Target, an Hfq-related domain-containing protein from Synechococcales: MQSVLGRGGDGFDASQPGIRHIQGLIRHGSPLKLTLLAGEQLQGVLRWQDQDYLAISQEGQPLTLVNRHAIAMLQSLA

Starting binder, a nanobody (VHH): QVQLVESGGGLVQAGGSLRLSCAASGSISSRPVIGWYRQAPGKERELVAAILSSGRTYYADSVKGRFTISRDNAKNTVYLQMNSLKPEDTAVYYCNFPEVVGPIITLGGGGYWGKGTPVTVSS

In silico complex, binder last:
């Protein structure tokens, strides 16, 4: 199961289903994989989001912010 | 080249407050993220707080409700207000403008760092 984040998003509207789903993943600490438009993959737990970034915590790594407009796919790993 | 100078550290009793400042030699208004970090003796450097260009703020769980990060773009200065200080807050505190690589910003991964300002909280 996955949700598609982000192409064409223009502002942060917490009522949008994709944003609400991500808020749930943050709230529950659910492990996930991000695939970026250029093909990079990050795996970890989302800590927060805003209109520009998703913050992901990967084991053994500093907290990483990813520009939400560069994300092609988000996959729950639960 | 941006230089960062931290100040405002010192010795304070538990329950007290300190305000740290990070003065930048250049404009901070276009920086996407600015962070405060700390390193206690014998421990890894850890993120304390971050402030985004949007004004959104983020805190380590250990300091939530006690610390507040803010910035004054006109003075090119970032602040960390530390209240209800505990002995476990004892550390050298650093500000950081993180490195940006394409769409990715790694907090604490490179970029510009100050020399730090020591904080000691006595019991």
């Amino acid at each position: 199961m996955q949700s598609v984040l982000g192409r064409g998003g223009d502002g942060f509207d917490a009522s949008q289903p994709g944003i609400r789903h991500i808020q749930g993943l943050i709230r529950h600490g659910s492990p996930l994989k991000l695939t970026l438009l250029a093909g990079e993959q990050l795996q970890g737990v989302l800590r927060w989001q805003d209109q520009d970034y998703l913050a992901i915590s990967q084991e053994g790594q500093p907290l990483t912010l990813v520009n939400r407009h560069a994300i092609a796919m988000l996959q729950s790993l639960a | 080249q941006v230089q960062l100078v931290e100040s405002g550290g010192g010795l304070v009793q538990a329950g007290g407050s300190l305000r740290l400042s990070c003065a930048a030699s250049g404009s901070i208004s276009s920086r996407p993220v600015i962070g405060w970090y700390r390193q206690a003796p014998g421990k890894e450097r850890e993120l304390v707080a971050a402030i985004l260009s949007s004004g959104r703020t983020y805190y380590a769980d250990s300091v939530k409700g006690r610390f507040t990060i803010s910035r004054d773009n006109a003075k090119n200065t970032v602040y960390l207000q530390m209240n209800s200080l505990k002995p476990e807050d004892t550390a050298v505190y650093y500000c950081n403008f993180p490195e940006v690589v394409g769409p990715i910003i790694t907090l604490g991964g490179g970029g510009y760092w100050g020399k730090g300002t020591p904080v000691t909280v006595s019991s």

The site lay mostly on target strands (L36, W48, Q49, Y53 and T64 to N67), with loop residues D50 to D52, P62 and L63, and helical A70. Residues are numbered sequentially along each chain, not by an antibody scheme. Every structure and binding outcome here was computed, and nothing was measured.

At the start, the binder's CDR3 ran alongside a target strand, with P103, I105 and L107 making backbone hydrogen bonds to target N67, L65 and L63. Binder I104 and T106 rested on target L36 and P62. From CDR2, L52 and Y58 lay against target W48 and R56 against D50, while V33 in CDR1 touched target L65. Each trial modified the template, meaning the best design up to that point.

With I105Y, binding was expected to decrease sharply relative to the template. In the starting design, I105 had packed against target Y53 while its backbone bonded to L65. The variant could not be placed reliably, leaving no new contacts to inspect. A long phenolic side chain may not fit where the compact isoleucine sat.

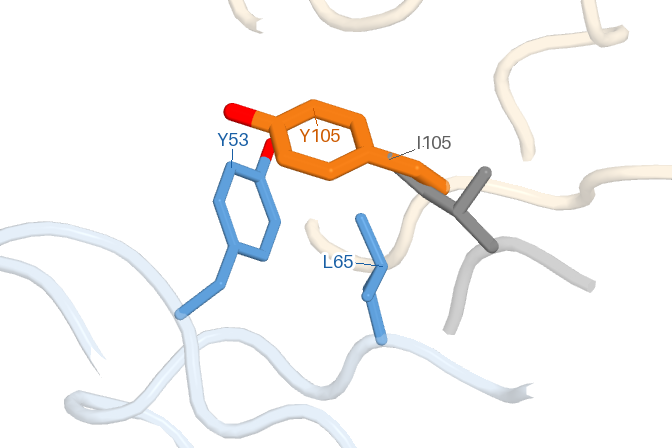
I105Y laid onto the earlier pose near target Y53 and L65, with the old side chain gray, the new one orange and target residues blue. Only one of the repeated predictions is pictured each time, with dashes for its possible hydrogen bonds; a bond that most other predictions lack is treated as absent in the text.

When it came to S54V, predicted binding got much worse. This CDR2 serine had only grazed target D50, yet the valine variant had no trustworthy pose. Valine is bulkier and cannot hydrogen bond through its side chain, which plausibly makes it a poor neighbour for an acidic loop.

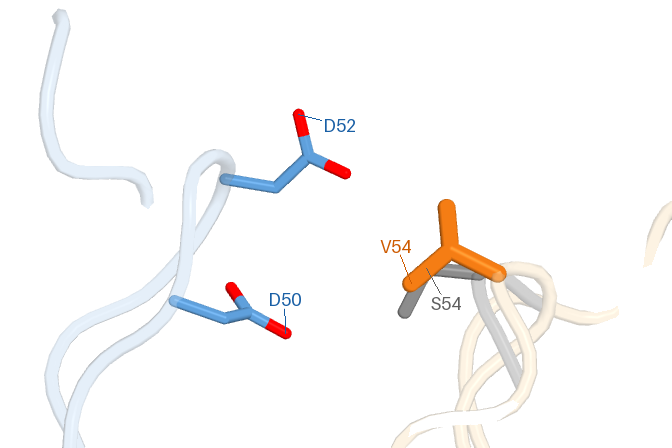
S54V overlaid on the earlier pose, beside target D50 and D52.

The next replacement was I105F, and the modelled hold on the target was far looser. No dependable pose emerged to replace isoleucine's contacts with target Y53 and L65. Phenylalanine lacks tyrosine's hydroxyl, so the ring's size or shape was the likelier problem in both variants.

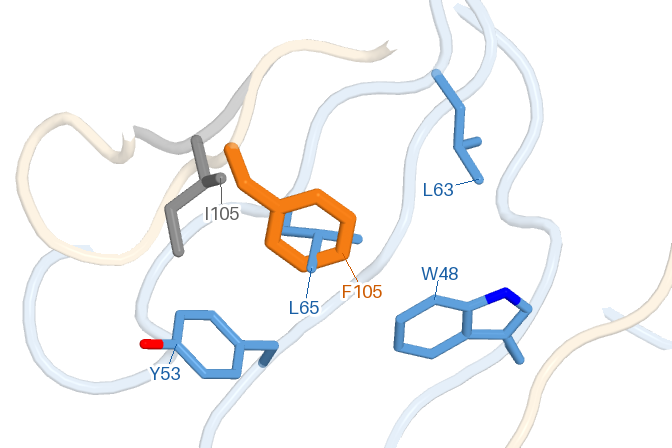
I105F superimposed on the earlier pose, among target W48, Y53, L63 and L65.

Y58L showed essentially no change in predicted affinity. Leucine lay against target W48 as tyrosine had, although binder V33 lost its contact with target L65 and binder L52 its contact with W48. An aliphatic side chain apparently covered the indole adequately. The template kept its tyrosine.

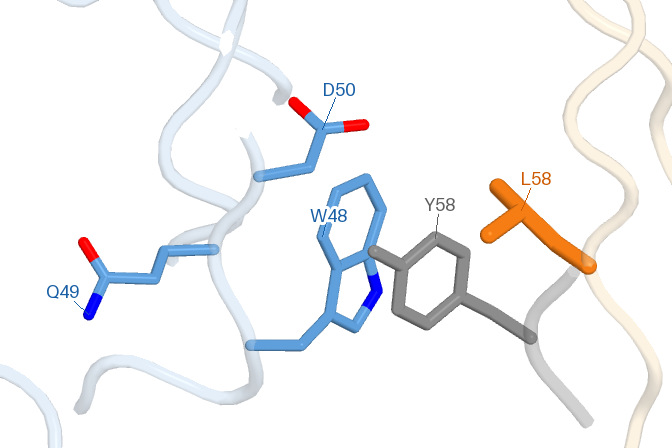
Y58L beside target W48, Q49 and D50.

The affinity of P103I+L107M was predicted to sink far below the template's. P103 had bonded to the backbone of target N67 and rested on A70, while L107 had bonded to L63 and packed against L63 and L65. The variant's placement was uncertain. Losing proline's rigidity or leucine's branched shape could have unsettled the strand pairing, but the two effects could not be separated.

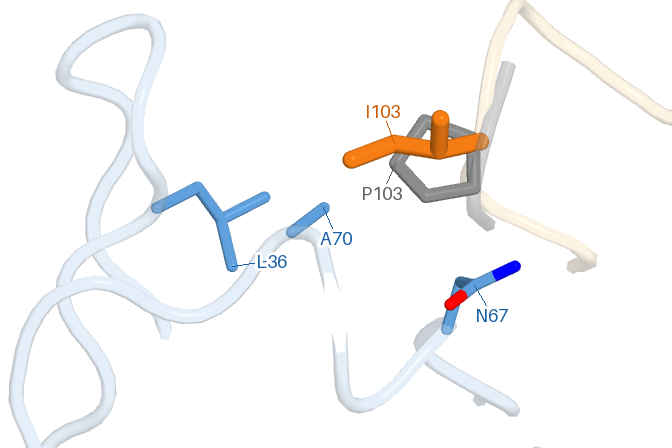
The P103I replacement of the pair, with target L36, N67 and A70.

Given V33R, the variant was expected to fall far short of the template. Valine had sat against target L65, and the arginine variant yielded no credible complex. A long, charged side chain probably had neither room nor a partner on that hydrophobic surface.

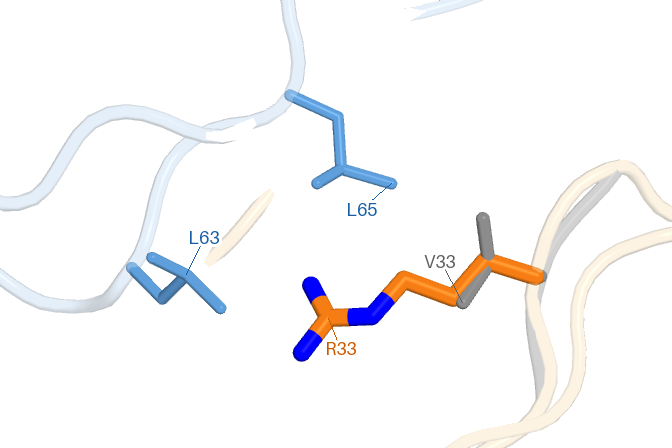
V33R laid onto the earlier pose, near target L63 and L65.

With P32M, binding was expected to stay about level. Methionine in this CDR1 position only brushed target Y53, just as proline had. Elsewhere, binder L52 gained a contact with target L65 and binder R56 one with W48, while binder V33 slipped off L65. The reshuffling brought no clear benefit and was not kept.

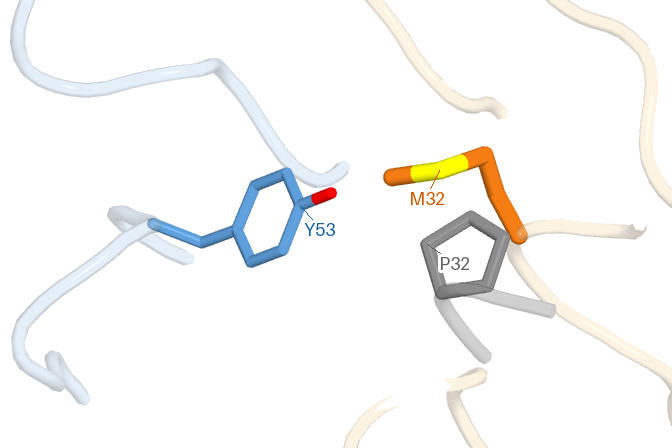
P32M next to target Y53.

As for S53R+Y58H, predicted binding got better, and this pair became the template. Binder S53 had had no consistent contact, and arginine there just reached target D52, a complementary charge. H58 kept the packing on target W48 and added a hydrogen bond to it. Nearby, binder S54 now hydrogen bonded to target D50 and leaned on Q51, and binder P32 settled against target Y53. CDR2 seemed better seated on the polar loop, though this trial could not credit either replacement alone.

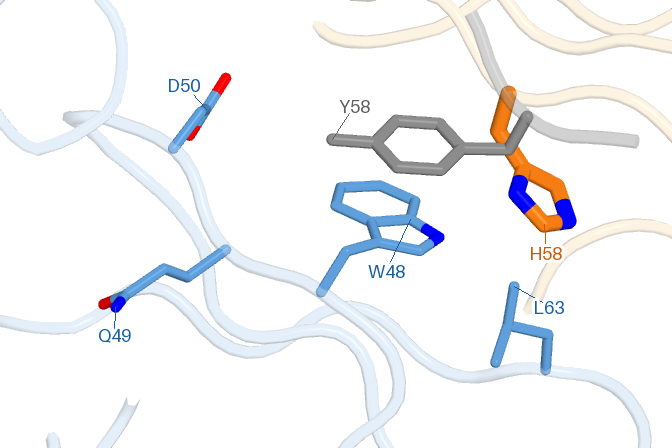
The Y58H replacement of the pair, with target W48, Q49, D50 and L63.

I105V made the modelled grip much looser. Valine keeps isoleucine's beta branch and is just one carbon smaller, yet no reliable pose was found. With larger rings also faring badly, the position seemed to need a close fit against target Y53, perhaps to support the backbone bond to L65.

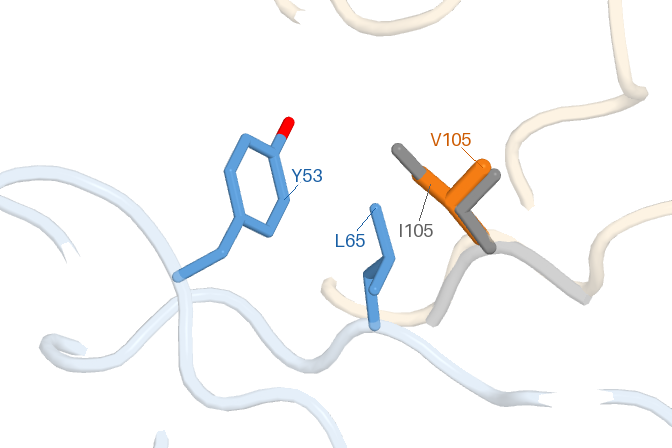
I105V with target Y53 and L65.

I105V+T106D came out with a large loss in predicted affinity. The template's I105 had met target Y53 and L65, and its T106 had lain on P62, but the variant could not be positioned with any certainty. Since I105V alone had done similar damage, this showed only that aspartate did not rescue it.

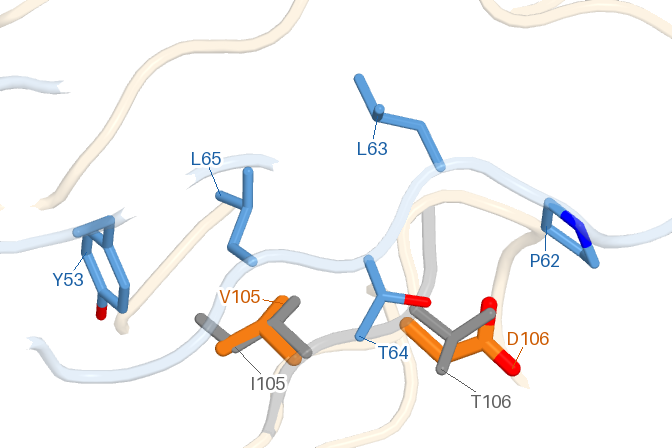
I105V+T106D alongside target Y53 and P62 to L65.

The affinity of T106N was predicted to rise above the template's, and the replacement was carried forward. Asparagine rested on target P62 as threonine had, while neighbouring binder I105 gained side-chain packing on target L65. Binder P32, V33 and S54 lost their packing on target Y53, L65 and Q51, respectively. Removing a beta branch may have let CDR3 settle more closely, but this mixed exchange of contacts did not clearly explain the gain.

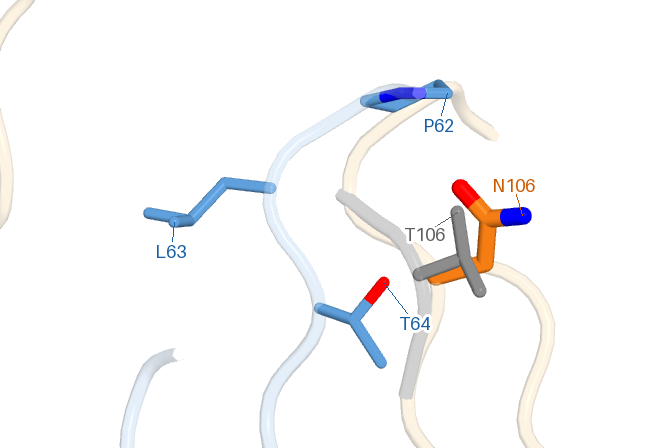
T106N beside target P62, L63 and T64.

Given V33F+L52M, the variant was expected to bind far less well than the template. By then binder V33 only skimmed target L65, while binder L52 packed on target Y53 and L65. No convincing pose remained. A larger ring and a longer, more flexible chain may have crowded the same patch, though either might have been responsible.

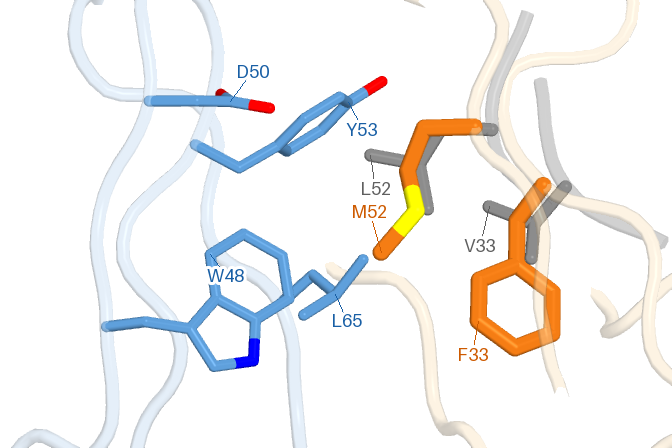
V33F+L52M around target W48, D50, Y53 and L65.

Once G108P was introduced, binding was expected to drop steeply. The glycine had made only glancing contact with target P62, and the proline variant gave no reliable placement. Proline restricts the backbone and removes an amide hydrogen, which could have distorted CDR3 immediately after the pairing made by L107.

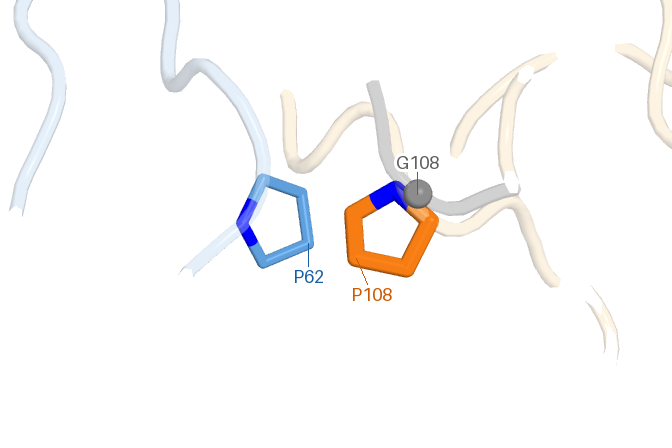
G108P near target P62.

For H58L, predicted binding stayed about where it was, and the template was unchanged. Histidine had hydrogen bonded to target W48 and touched L63, whereas leucine simply packed on W48. The hydrogen bond therefore looked dispensable, provided the side chain still met the tryptophan.

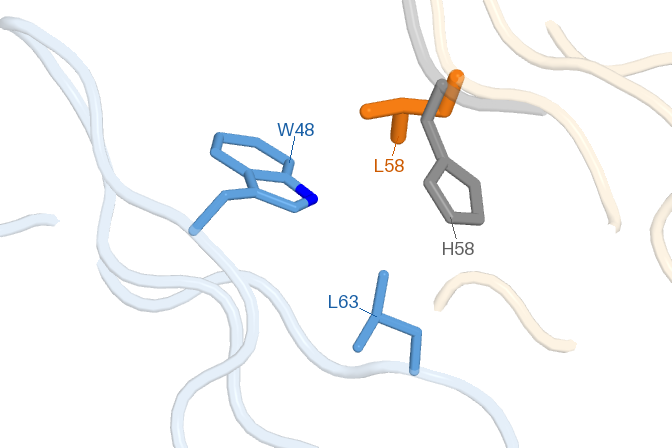
H58L with target W48 and L63.

The replacement L52G left the modelled hold looser. Leucine had packed on target Y53 and L65, while glycine scarcely reached W48. Binder R53 gained a salt bridge to target D52, and binder P32 and V33 regained target Y53 and L65. However, binder R56 lost target D50 and binder L107 lost L65. The new contacts apparently could not make up for removing a central hydrophobic side chain.

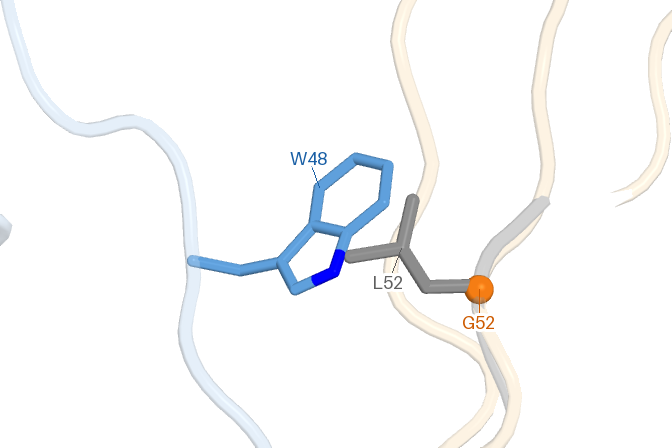
L52G near target W48, with the old binder laid onto the new pose.

L107W brought a large loss in computed affinity. Leucine had packed against target L63 and L65 while bonding to the L63 backbone, and the tryptophan variant had no dependable pose. The indole was probably too bulky for a spot so close to the paired backbones.

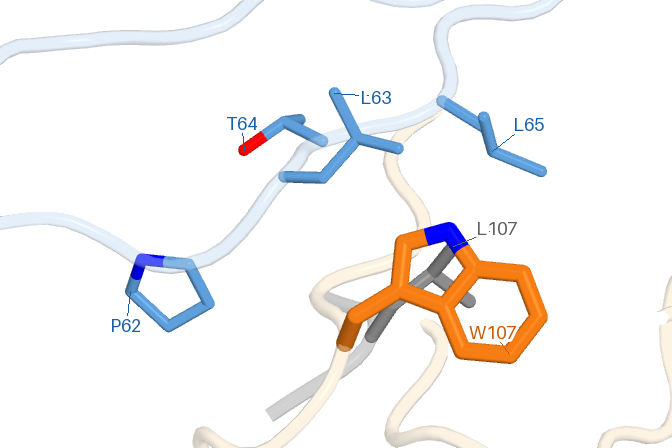
L107W alongside target P62 to L65.

The affinity of H58Y, which restored the original residue, was predicted to stay roughly level. In place of histidine's bond to target W48 and contact with L63, tyrosine packed on W48 and hydrogen bonded to D50. Histidine stayed in the template. This tolerance hinted that S53R mattered in the earlier paired gain, although it was never tried alone on the starting design.

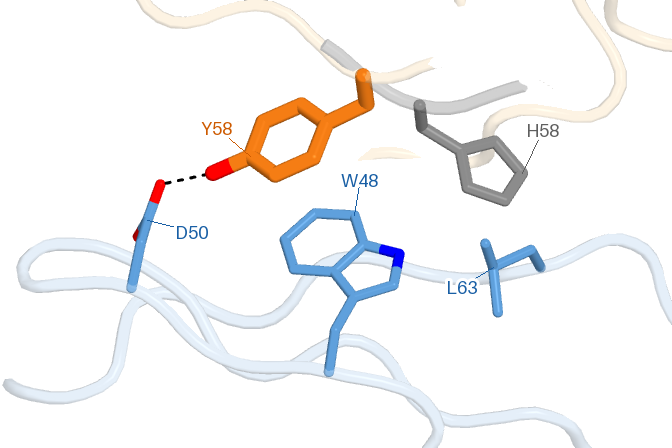
H58Y among target W48, D50 and L63.

Given G108A, the variant was expected to fall short of the template. Alanine packed on target P62, which glycine had only brushed, so the extra contact did not bring better predicted binding. Together with the proline result, this suggested that CDR3 needed glycine's backbone freedom or small size here.

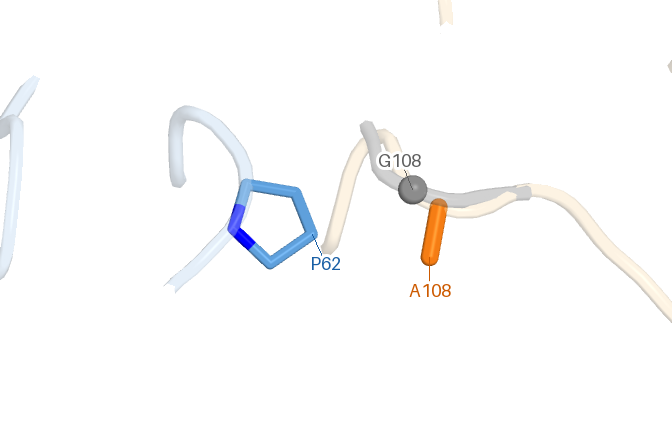
G108A beside target P62.

With R56Y, binding was expected to increase, and the variant became the template. Tyrosine lay against target W48 and D50, as arginine had. Binder L52 gained target D50, and binder P32 and S54 recovered target Y53 and Q51. Arginine had shown no salt bridge to D50, so its charge may have offered little, while a flat, more rigid ring could have seated CDR2 better against the indole.

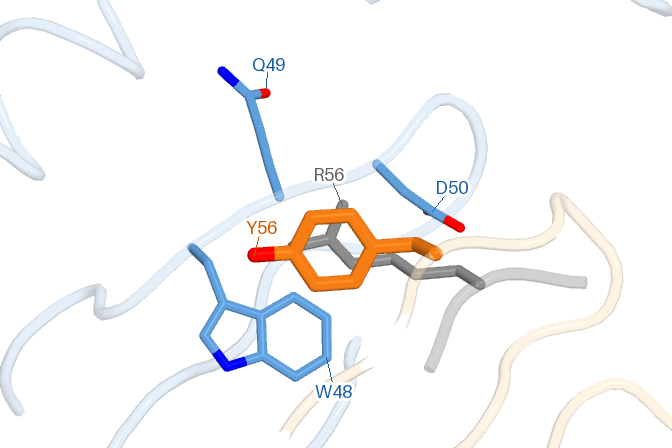
R56Y with target W48, Q49 and D50.

The best design overall carried S53R+R56Y+Y58H+T106N. It was predicted to bind far better than the start, with a confidently modelled interface.

Final sequence: QVQLVESGGGLVQAGGSLRLSCAASGSISSRPVIGWYRQAPGKERELVAAILRSGYTHYADSVKGRFTISRDNAKNTVYLQMNSLKPEDTAVYYCNFPEVVGPIINLGGGGYWGKGTPVTVSS

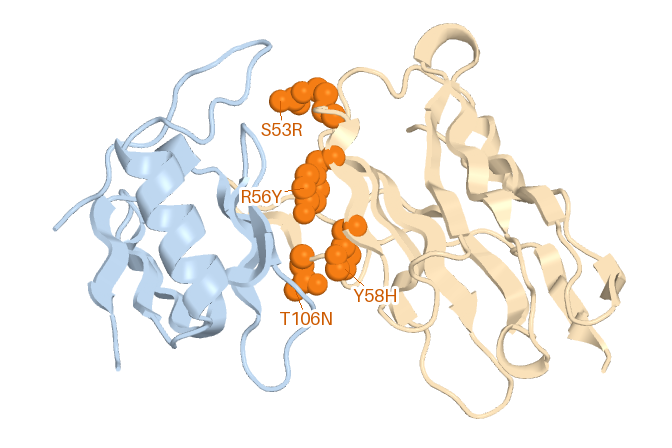
The final complex, with the target pale blue, the binder pale orange and side chains that differ from the start as orange spheres.

For this target, the predictions favored a CDR3 paired backbone to backbone with target L63, L65 and N67, backed by closely fitting hydrophobic side chains. That meant isoleucine at binder 105, against target Y53 and L65, and leucine at 107, against L63 and L65. Binder P103 and I104 covered target A70 and L36, though neither was varied alone. Asparagine was preferred to threonine at 106, and glycine was preferred at 108.

In CDR2, the predictions favored leucine at 52 on the hydrophobic patch, a small polar serine at 54 beside target D50, and tyrosine at 56 against target W48 and D50. Arginine at 53, near target D52, was a plausible but unproven help, while position 58 accepted histidine, tyrosine or leucine against W48. They weighed against aromatic rings or valine at 105, tryptophan at 107, proline or alanine at 108, glycine at 52, valine at 54 and arginine at 33.